Q: The target is a DUF2591 domain-containing protein from Burkholderiaceae.

Target sequence: MTTIKINTADLIGRALDWAVATAIDAPFTTGPFSTDWALGGPILELHGVGFFRNGKRVYTNEGKRWEANRIVNLDEAPILRHGYRAHGPTPLVAGLRCLVRSKLGETVAVPANLVEA

Starting nanobody sequence: QVQLQESGGGLVQAGGSLRLSCAASGRTFSINTMGWFRQAPGKEREFVAAVNWRSGDTDYADSVKGRFTISRDNAKNTVFLQMNSLKPEDTAVYYCAGTDFDFLIDNAEFYDYWGKGTQVTVSS

Predicted complex (target, then binder):
């Protein structure tokens, strides 16, 4: 299987769904997390991902209308926390990008055949 | 509006000590956590220490634990960073920062208020 590296901030569609499945240790066949709220919404809730409409930006495009964050405790510093932020055109995309960033980092290797979708 | 002003930076020999101060003014009720960050030339800004205004909880980056102490003076709206056993790798511009989060957080991008910075130079 050929993979390519994609910036987590650019994940969309099936590539994002695959990255989410990887991040939560779920089978990819469990569905289109990023376009079906019934599948993606519970994941955002379970992992403490918040989101809001990005109404204060002077320059806003459709791809960044939503901001999401996830705040986690650091293992070696249990009272010190770390935050992750991401953007997207929908709450699901922004939130799931944020989750993927928090679990897999700034880039993800994804199957190349999922990027054309 | 919140204003943060650092002071106390300077040149010191390795093994020496410095005490940085950060005075907060303006709408200081908007600040729940204060932190110190530092940036060496060519490097990204990194977390040093943080303190919660109300609880007094503190935490530190691993690289400074045991050598640096963050504290605050509630009456003066001032945060201090006592830096002991200084090393050349501690050389950086030190920034005071504030956030309305009521927990300690180590990301610069989550702090809303920033001072101008004060230079600390540690010679060998």
């Amino acid at each position: 299987m050929t993979t390519i590296k994609i910036n987590t901030a650019d994940l969309i569609g099936r590539a994002l769904d695959w990255a989410v499945a990887t991040a939560i240790d779920a089978p990819f066949t469990t569905g289109p997390f990023s376009t079906d709220w019934a599948l993606g919404g519970p994941i955002l809730e379970l992992h403490g991902v918040g989101f809001f409409r990005n109404g204060k930006r002077v320059y806003t495009n459709e791809g960044k209308r939503w901001e999401a964050n996830r705040i986690v405790n650091l293992d070696e510093a249990p009272i010190l926390r770390h935050g992750y932020r991401a953007h997207g055109p929908t709450p699901l995309v922004a939130g799931l990008r944020c989750l993927v960033r928090s679990k897999l980092g700034e880039t993800v290797a994804v199957p190349a055949n999922l990027v054309e979708a | 509006q919140v204003q943060l002003q650092e002071s106390g930076g300077g040149l010191v020999q390795a093994g020496g000590s410095l005490r940085l101060s950060c005075a907060a003014s303006g709408r200081t009720f908007s600040i729940n956590t204060m932190g110190w960050f530092r940036q060496a030339p060519g490097k990204e800004r990194e977390f040093v220490a943080a303190v919660n205004w109300r609880s007094g909880d503190t935490d530190y980056a691993d690289s400074v634990k045991g050598r640096f102490t963050i504290s605050r003076d509630n009456a003066k709206n001032t945060v201090f960073l006592q830096m002991n056993s200084l090393k050349p790798e501690d050389t950086a511009v030190y920034y005071c920062a504030g956030t309305d989060f009521d927990f300690l957080i180590d990301n610069a991008e989550f702090y809303d208020y920033w001072g101008k910075g004060t230079q600390v130079t540690v010679s060998s």

A: All structures and binding effects discussed here are inferred by computation, not measured.

Q: What does D106S do in the binder's CDR3?

A: D106 rests against target L74, L80 and H82, hydrogen-bonds to H82 and pairs its backbone with R81. With serine, computed binding goes down sharply. S106 keeps those bonds and adds one to the R81 backbone, but packs only against L80. The lost packing or negative charge may explain the drop.

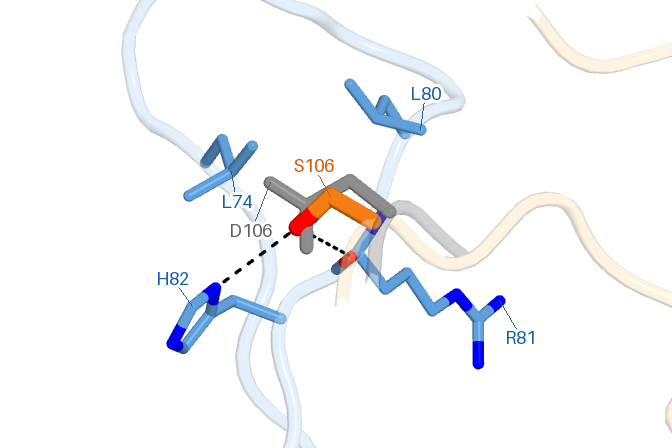
Binder D106S, old side chain gray and new orange, with target L74, L80, R81 and H82 in blue. Only one of the repeated predictions is pictured each time, with dashes for its possible hydrogen bonds; the text follows the consensus of the predictions, so the two can differ.

Q: What about L104P, in the same loop?

A: L104 touches target I79 and L80 and shares a backbone hydrogen bond with R81. The variant ranks far lower, with no reliable bound structure. Proline lacks an amide hydrogen and restricts the backbone, so it may disrupt pairing with the target strand.

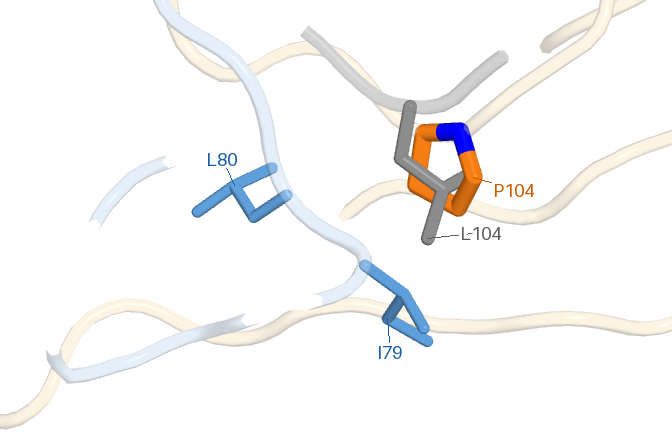
Binder L104P overlaid on the baseline pose, with target I79 and L80.

Q: And D59F, L104Y and E109Y together?

A: D59, in CDR2, shares target I79 and L80 with L104. E109, in CDR3, makes a salt bridge and a backbone hydrogen bond with target R85. Predicted binding is greatly reduced, and the binder cannot be placed with confidence. Three new rings might crowd the interface, but their effects cannot be separated.

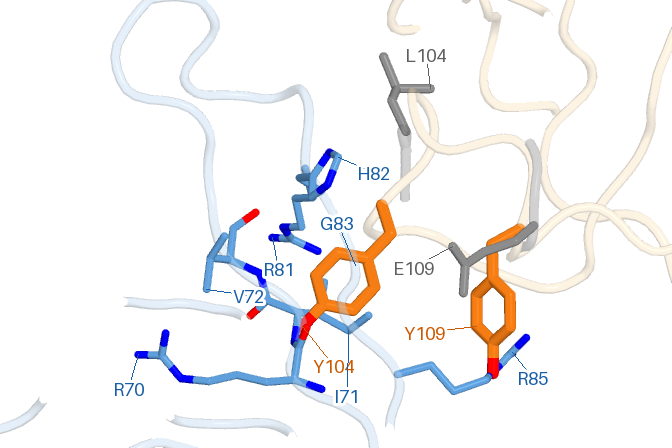
Binder E109Y and L104Y overlaid on the baseline pose, near target I71, R81, H82 and R85.

Q: How does F110W fare?

A: F110, in CDR3, lies against target I71, G83, Y84 and R85. The variant is predicted to bind more weakly. Tryptophan reaches target N69 but leaves Y84, and binder E109 loses its backbone bond to R85. The larger ring probably nudges the neighbouring backbone out of place.

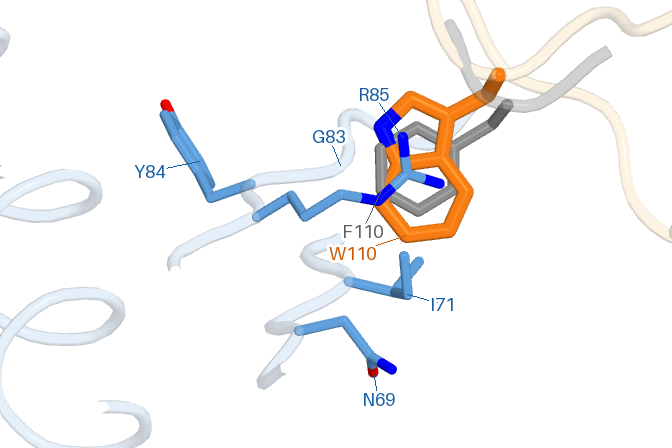
Binder F110W with target N69, I71, G83, Y84 and R85.

Q: What happens with F103Y, L104V and N107Y?

A: All are in CDR3. F103 contacts target I71 and R81, L104 covers I79 and L80, and N107 touches H82 and G83, hydrogen-bonding to the G83 backbone. Computed binding goes down steeply. No dependable complex emerges, so a poor fit of tyrosine in asparagine's place is only one possible cause.

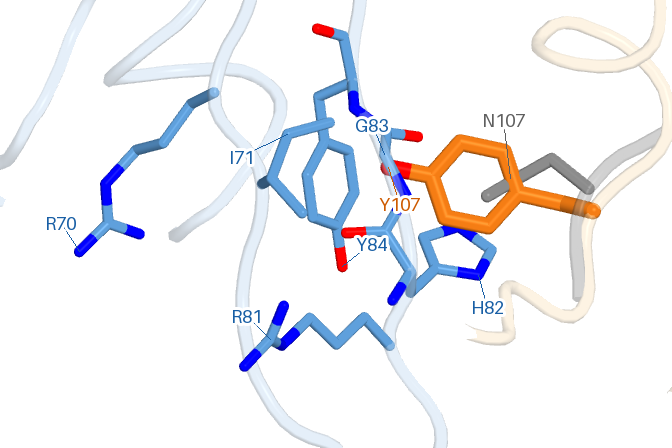
Binder N107Y superimposed on the baseline pose, near target H82, G83 and Y84.

Q: Suppose D59N is combined with D106S and F110W?

A: The original residues span the target site: D59 at I79 and L80, D106 around H82, and F110 at I71 and G83 through R85. This step ranks far lower, and its binding geometry is uncertain. D106S and F110W each hurt alone, so little can be inferred about D59N.

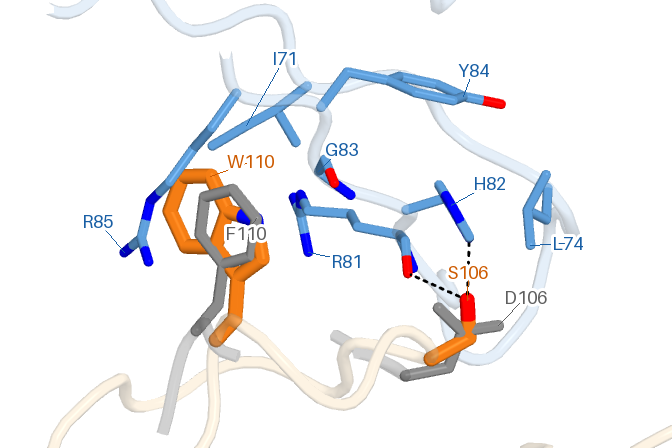
Binder F110W and D106S, near target I71, L74, H82 and R85.

Q: What comes of L104R, E109Q and F110L?

A: L104 sits on the target's hydrophobic I79 and L80, E109 pairs with R85, and F110 packs beside it. Predicted binding is strongly reduced, with no trustworthy pose to inspect. Placing a charge by a hydrophobic patch and removing a salt bridge could both contribute.

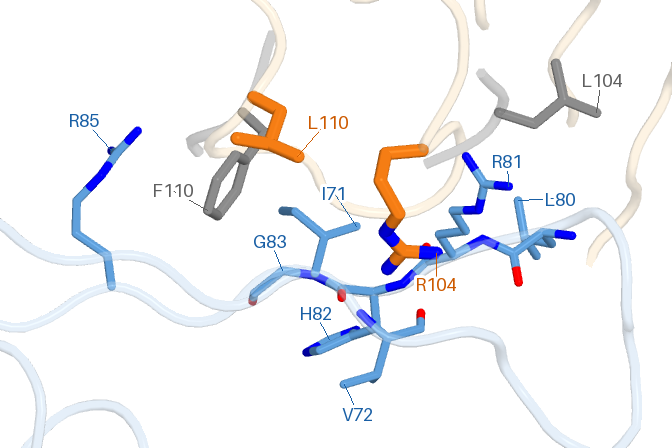
Binder L104R and F110L overlaid on the baseline pose, near target I71, L80, R81 and R85.

Q: And I105V?

A: I105, in CDR3, leans on target H82. Computed binding goes down. The shorter valine only grazes target L80 and R81, while contact with I79 passes from binder D59 to D57. Valine seems to lack the reach to pack well here.

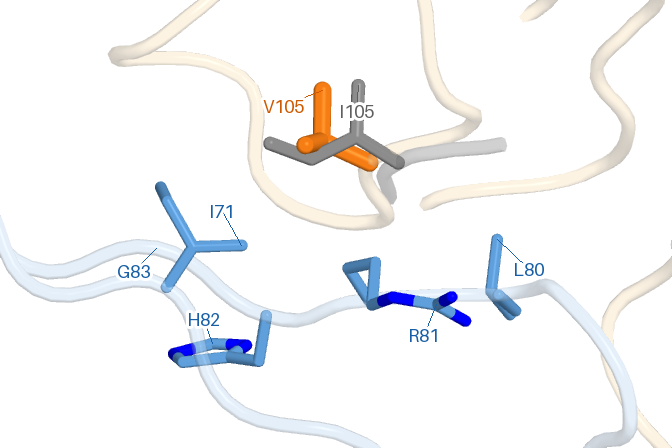
Binder I105V with target I71, L80, R81, H82 and G83.

Q: What does D106L do?

A: The aspartate both packs against target L74, L80 and H82 and hydrogen-bonds to H82. With leucine, the design is predicted to bind much more weakly. That packing and the backbone bond to R81 survive, but the H82 bond disappears, as does binder I105's contact with H82. Since serine keeps the bond and leucine the packing, the position appears to need both, or the charge that neither supplies.

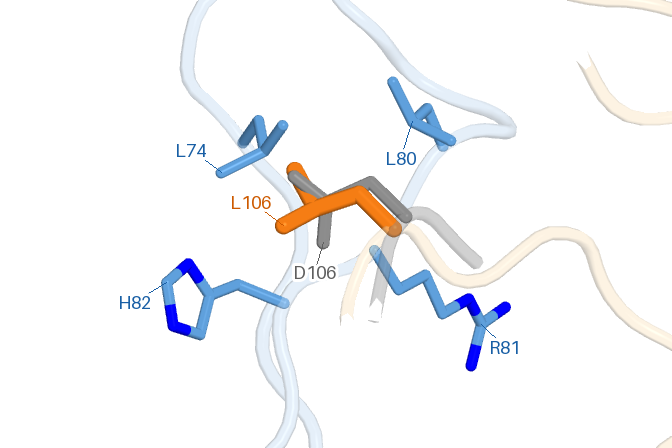
Binder D106L with target L74, L80, R81 and H82.

Q: How about L104K, I105M and F110E?

A: These replace hydrophobic residues touching target I79 and L80, H82, and the patch around I71 and G83, respectively. The variant ranks far lower and has no well-defined placement. Burying two new charges would plausibly be costly, though this step isolates neither.

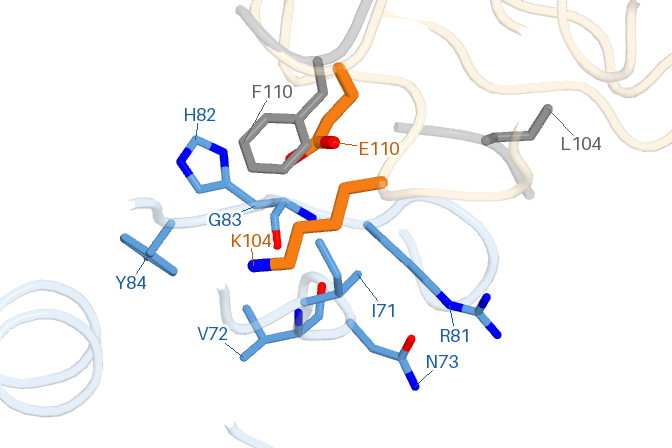
Binder F110E and L104K superimposed on the baseline pose, near target I71, R81, G83 and Y84.

Q: What happens with D59G, F103N and F110L?

A: D59 touches target I79 and L80, F103 touches I71 and R81, and F110 covers I71 and G83 through R85. Predicted binding is improved, and this design becomes the baseline.

G59 makes little contact, N103 keeps both partners, and L110 keeps all but Y84. Elsewhere, binder F101 now packs against target N69 and I71, and binder E109 against Y84, while binder L104 and I105 give up packing with L80 and H82, respectively. Smaller side chains may let CDR3 settle differently, but no single mutation can take the credit.

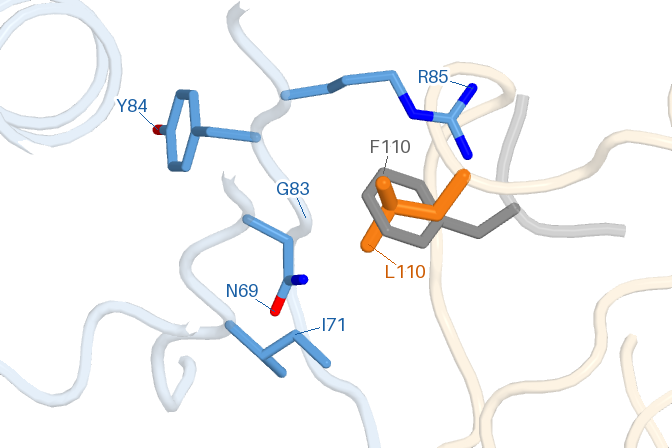
Binder F110L with target N69, I71, G83, Y84 and R85.

Q: From that baseline, what do G59F, E109F and D112T do?

A: G59 only skims target I79 and L80. E109 lies against target Y84 and R85, hydrogen-bonds with R85 and now forms a salt bridge with R101. D112, also in CDR3, forms one with R85. Computed binding goes down sharply, leaving no credible pose. Removing two acidic partners of the target's arginines is a plausible cause, though the added bulk could matter too.

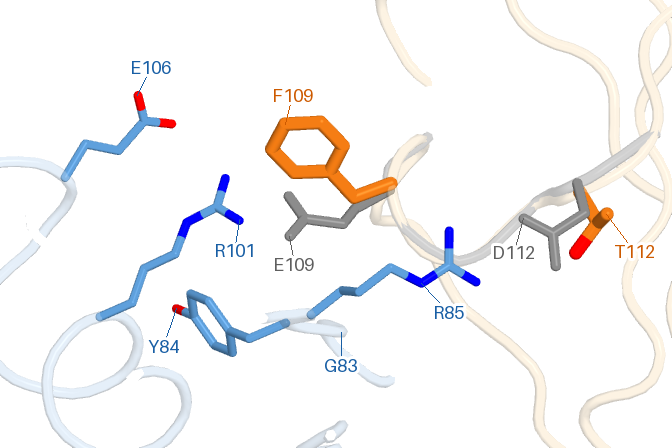
Binder E109F and D112T overlaid on the baseline pose, near target Y84, R85 and R101.

Q: And D57N?

A: D57, in CDR2, just brushes target I79. Predicted binding is essentially unchanged, so the baseline keeps aspartate. N57 has no persistent contact with the target, suggesting that this peripheral charge matters little.

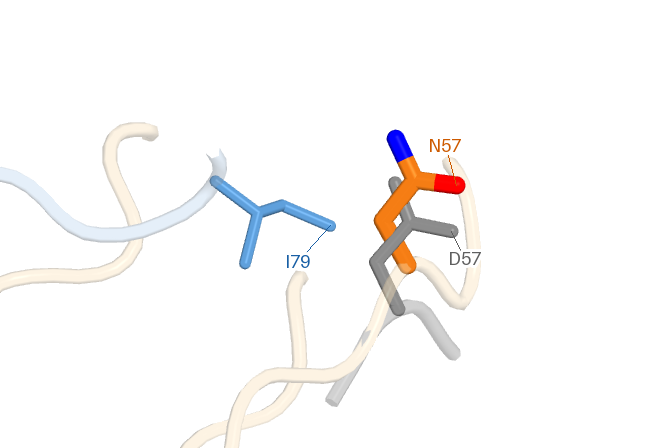
Binder D57N with target I79.

Q: What about I105L?

A: In this baseline, I105 has only glancing contact with target I71, R81 and G83. Computed binding goes up, and the mutation is carried forward. L105 packs against target I71 and R81, and binder L110 gains contact with N69. Leucine branches farther from the backbone than isoleucine or valine, which likely puts its bulk where the target can meet it.

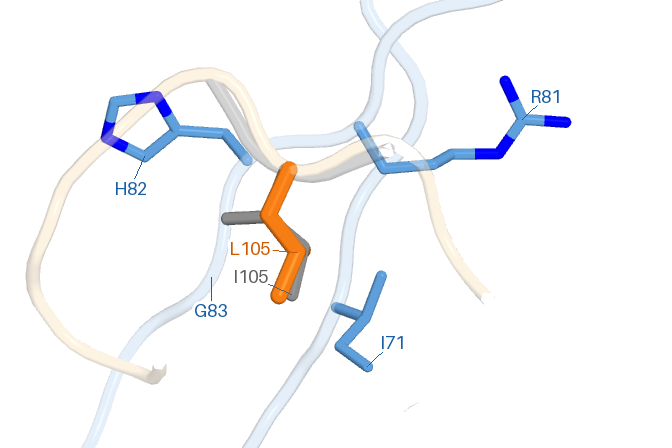
Binder I105L with target I71, R81, H82 and G83.

Q: How do L105I, E109D and L110F fare together?

A: L105 rests on target I71 and R81, E109 engages Y84, R85 and R101, and L110 touches N69, I71, G83 and R85. The variant ranks far lower.

I105 makes only faint contact, and D109 keeps just the backbone bond to R85, although F110 adds Y84. Binder D112 loses its salt bridge, and binder F101 and N103 lose target N69 and I71, respectively. Aspartate may be too short to reach R101, compounding the reversal of I105L.

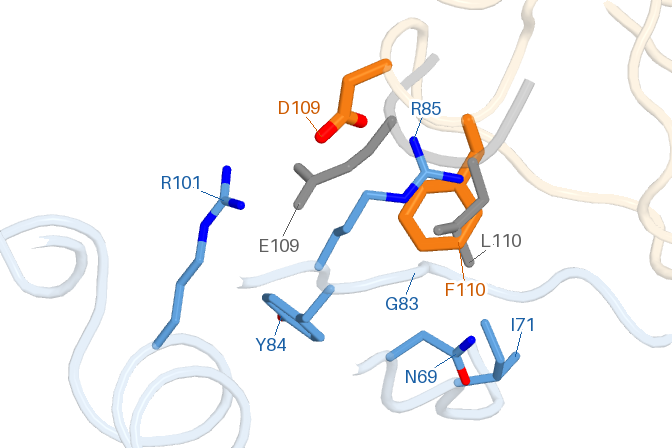
Binder L110F and E109D, near target N69, Y84, R85 and R101.

Q: What about N103D, L110F and D112H?

A: N103 touches target I71 and R81, L110 covers N69, I71, G83 and R85, and D112 pairs with R85. Predicted binding is reduced.

D103 gains a salt bridge to target R81, F110 trades I71 for Y84, and H112 has no lasting contact. Binder L105 picks up target H82, but F101 leaves N69, D106 leaves L80, and N107 loses a hydrogen bond to H82. The new salt bridge apparently cannot offset these scattered losses.

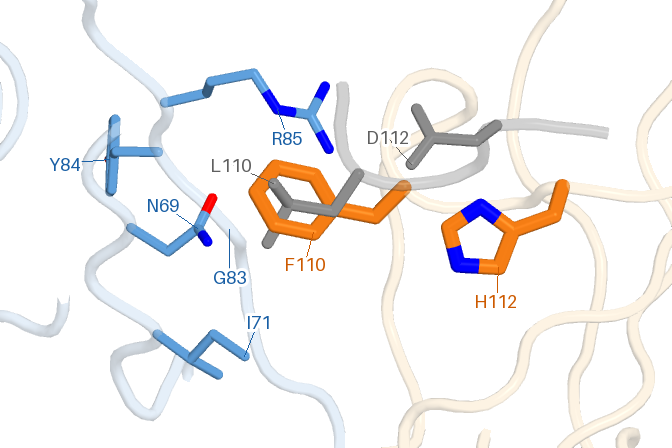
Binder L110F and D112H, near target I71, G83, Y84 and R85.

Q: And L104K alone?

A: L104 contacts target I79 and pairs its backbone with R81. The variant is predicted to bind far more weakly, and its position on the target is unresolved, so contacts cannot explain the result. Lysine's charge probably suits neither the hydrophobic I79 nor the positive R81.

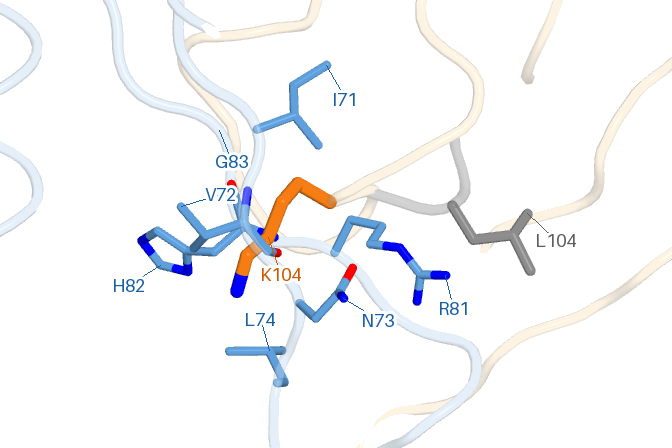
Binder L104K overlaid on the baseline pose, near target I71, L74, R81 and H82.

Q: Which design ranks highest overall?

A: The one carrying D59G, F103N, I105L and F110L. It is predicted to bind more tightly than the starting nanobody, with a confidently modelled interface.

Its sequence: QVQLQESGGGLVQAGGSLRLSCAASGRTFSINTMGWFRQAPGKEREFVAAVNWRSGDTGYADSVKGRFTISRDNAKNTVFLQMNSLKPEDTAVYYCAGTDFDNLLDNAELYDYWGKGTQVTVSS

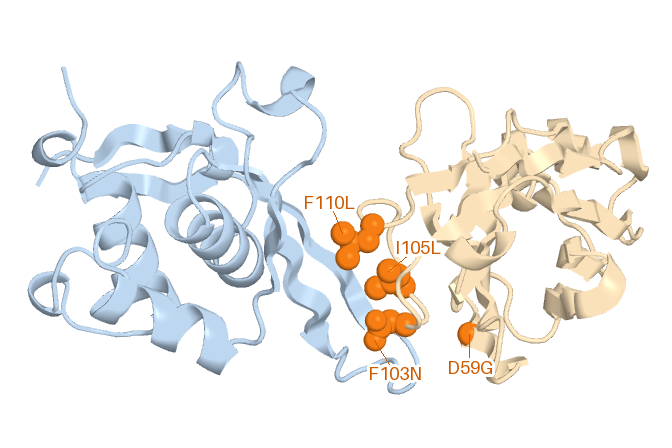
The final complex, with the target pale blue, the binder pale orange and side chains that differ from the start as orange spheres.

Q: What does this target want from a binder?

A: The predictions favor a CDR3 that follows the target strand from R81 to R85, with binder L104 and D106 making backbone hydrogen bonds to R81. They favor leucine at 104 against target I79, aspartate at 106 for both packing and bonding to H82, and leucine over isoleucine at 105 against I71 and R81. Binder F101 covers target N69 and I71, and framework F47 covers L80, though neither is varied.

Other preferences rest on combined mutations and are less certain: glycine at 59, asparagine at 103 and leucine at 110 as a set, asparagine at 107 to bond with target H82 and G83, and acidic E109 and D112 facing target R101 and R85.

The predictions disfavor proline or lysine at 104, valine at 105, serine or leucine at 106, tryptophan at 110, and combinations that take away the arginines' acidic partners. Well-placed, medium-sized side chains appear to serve this surface better than extra aromatic bulk.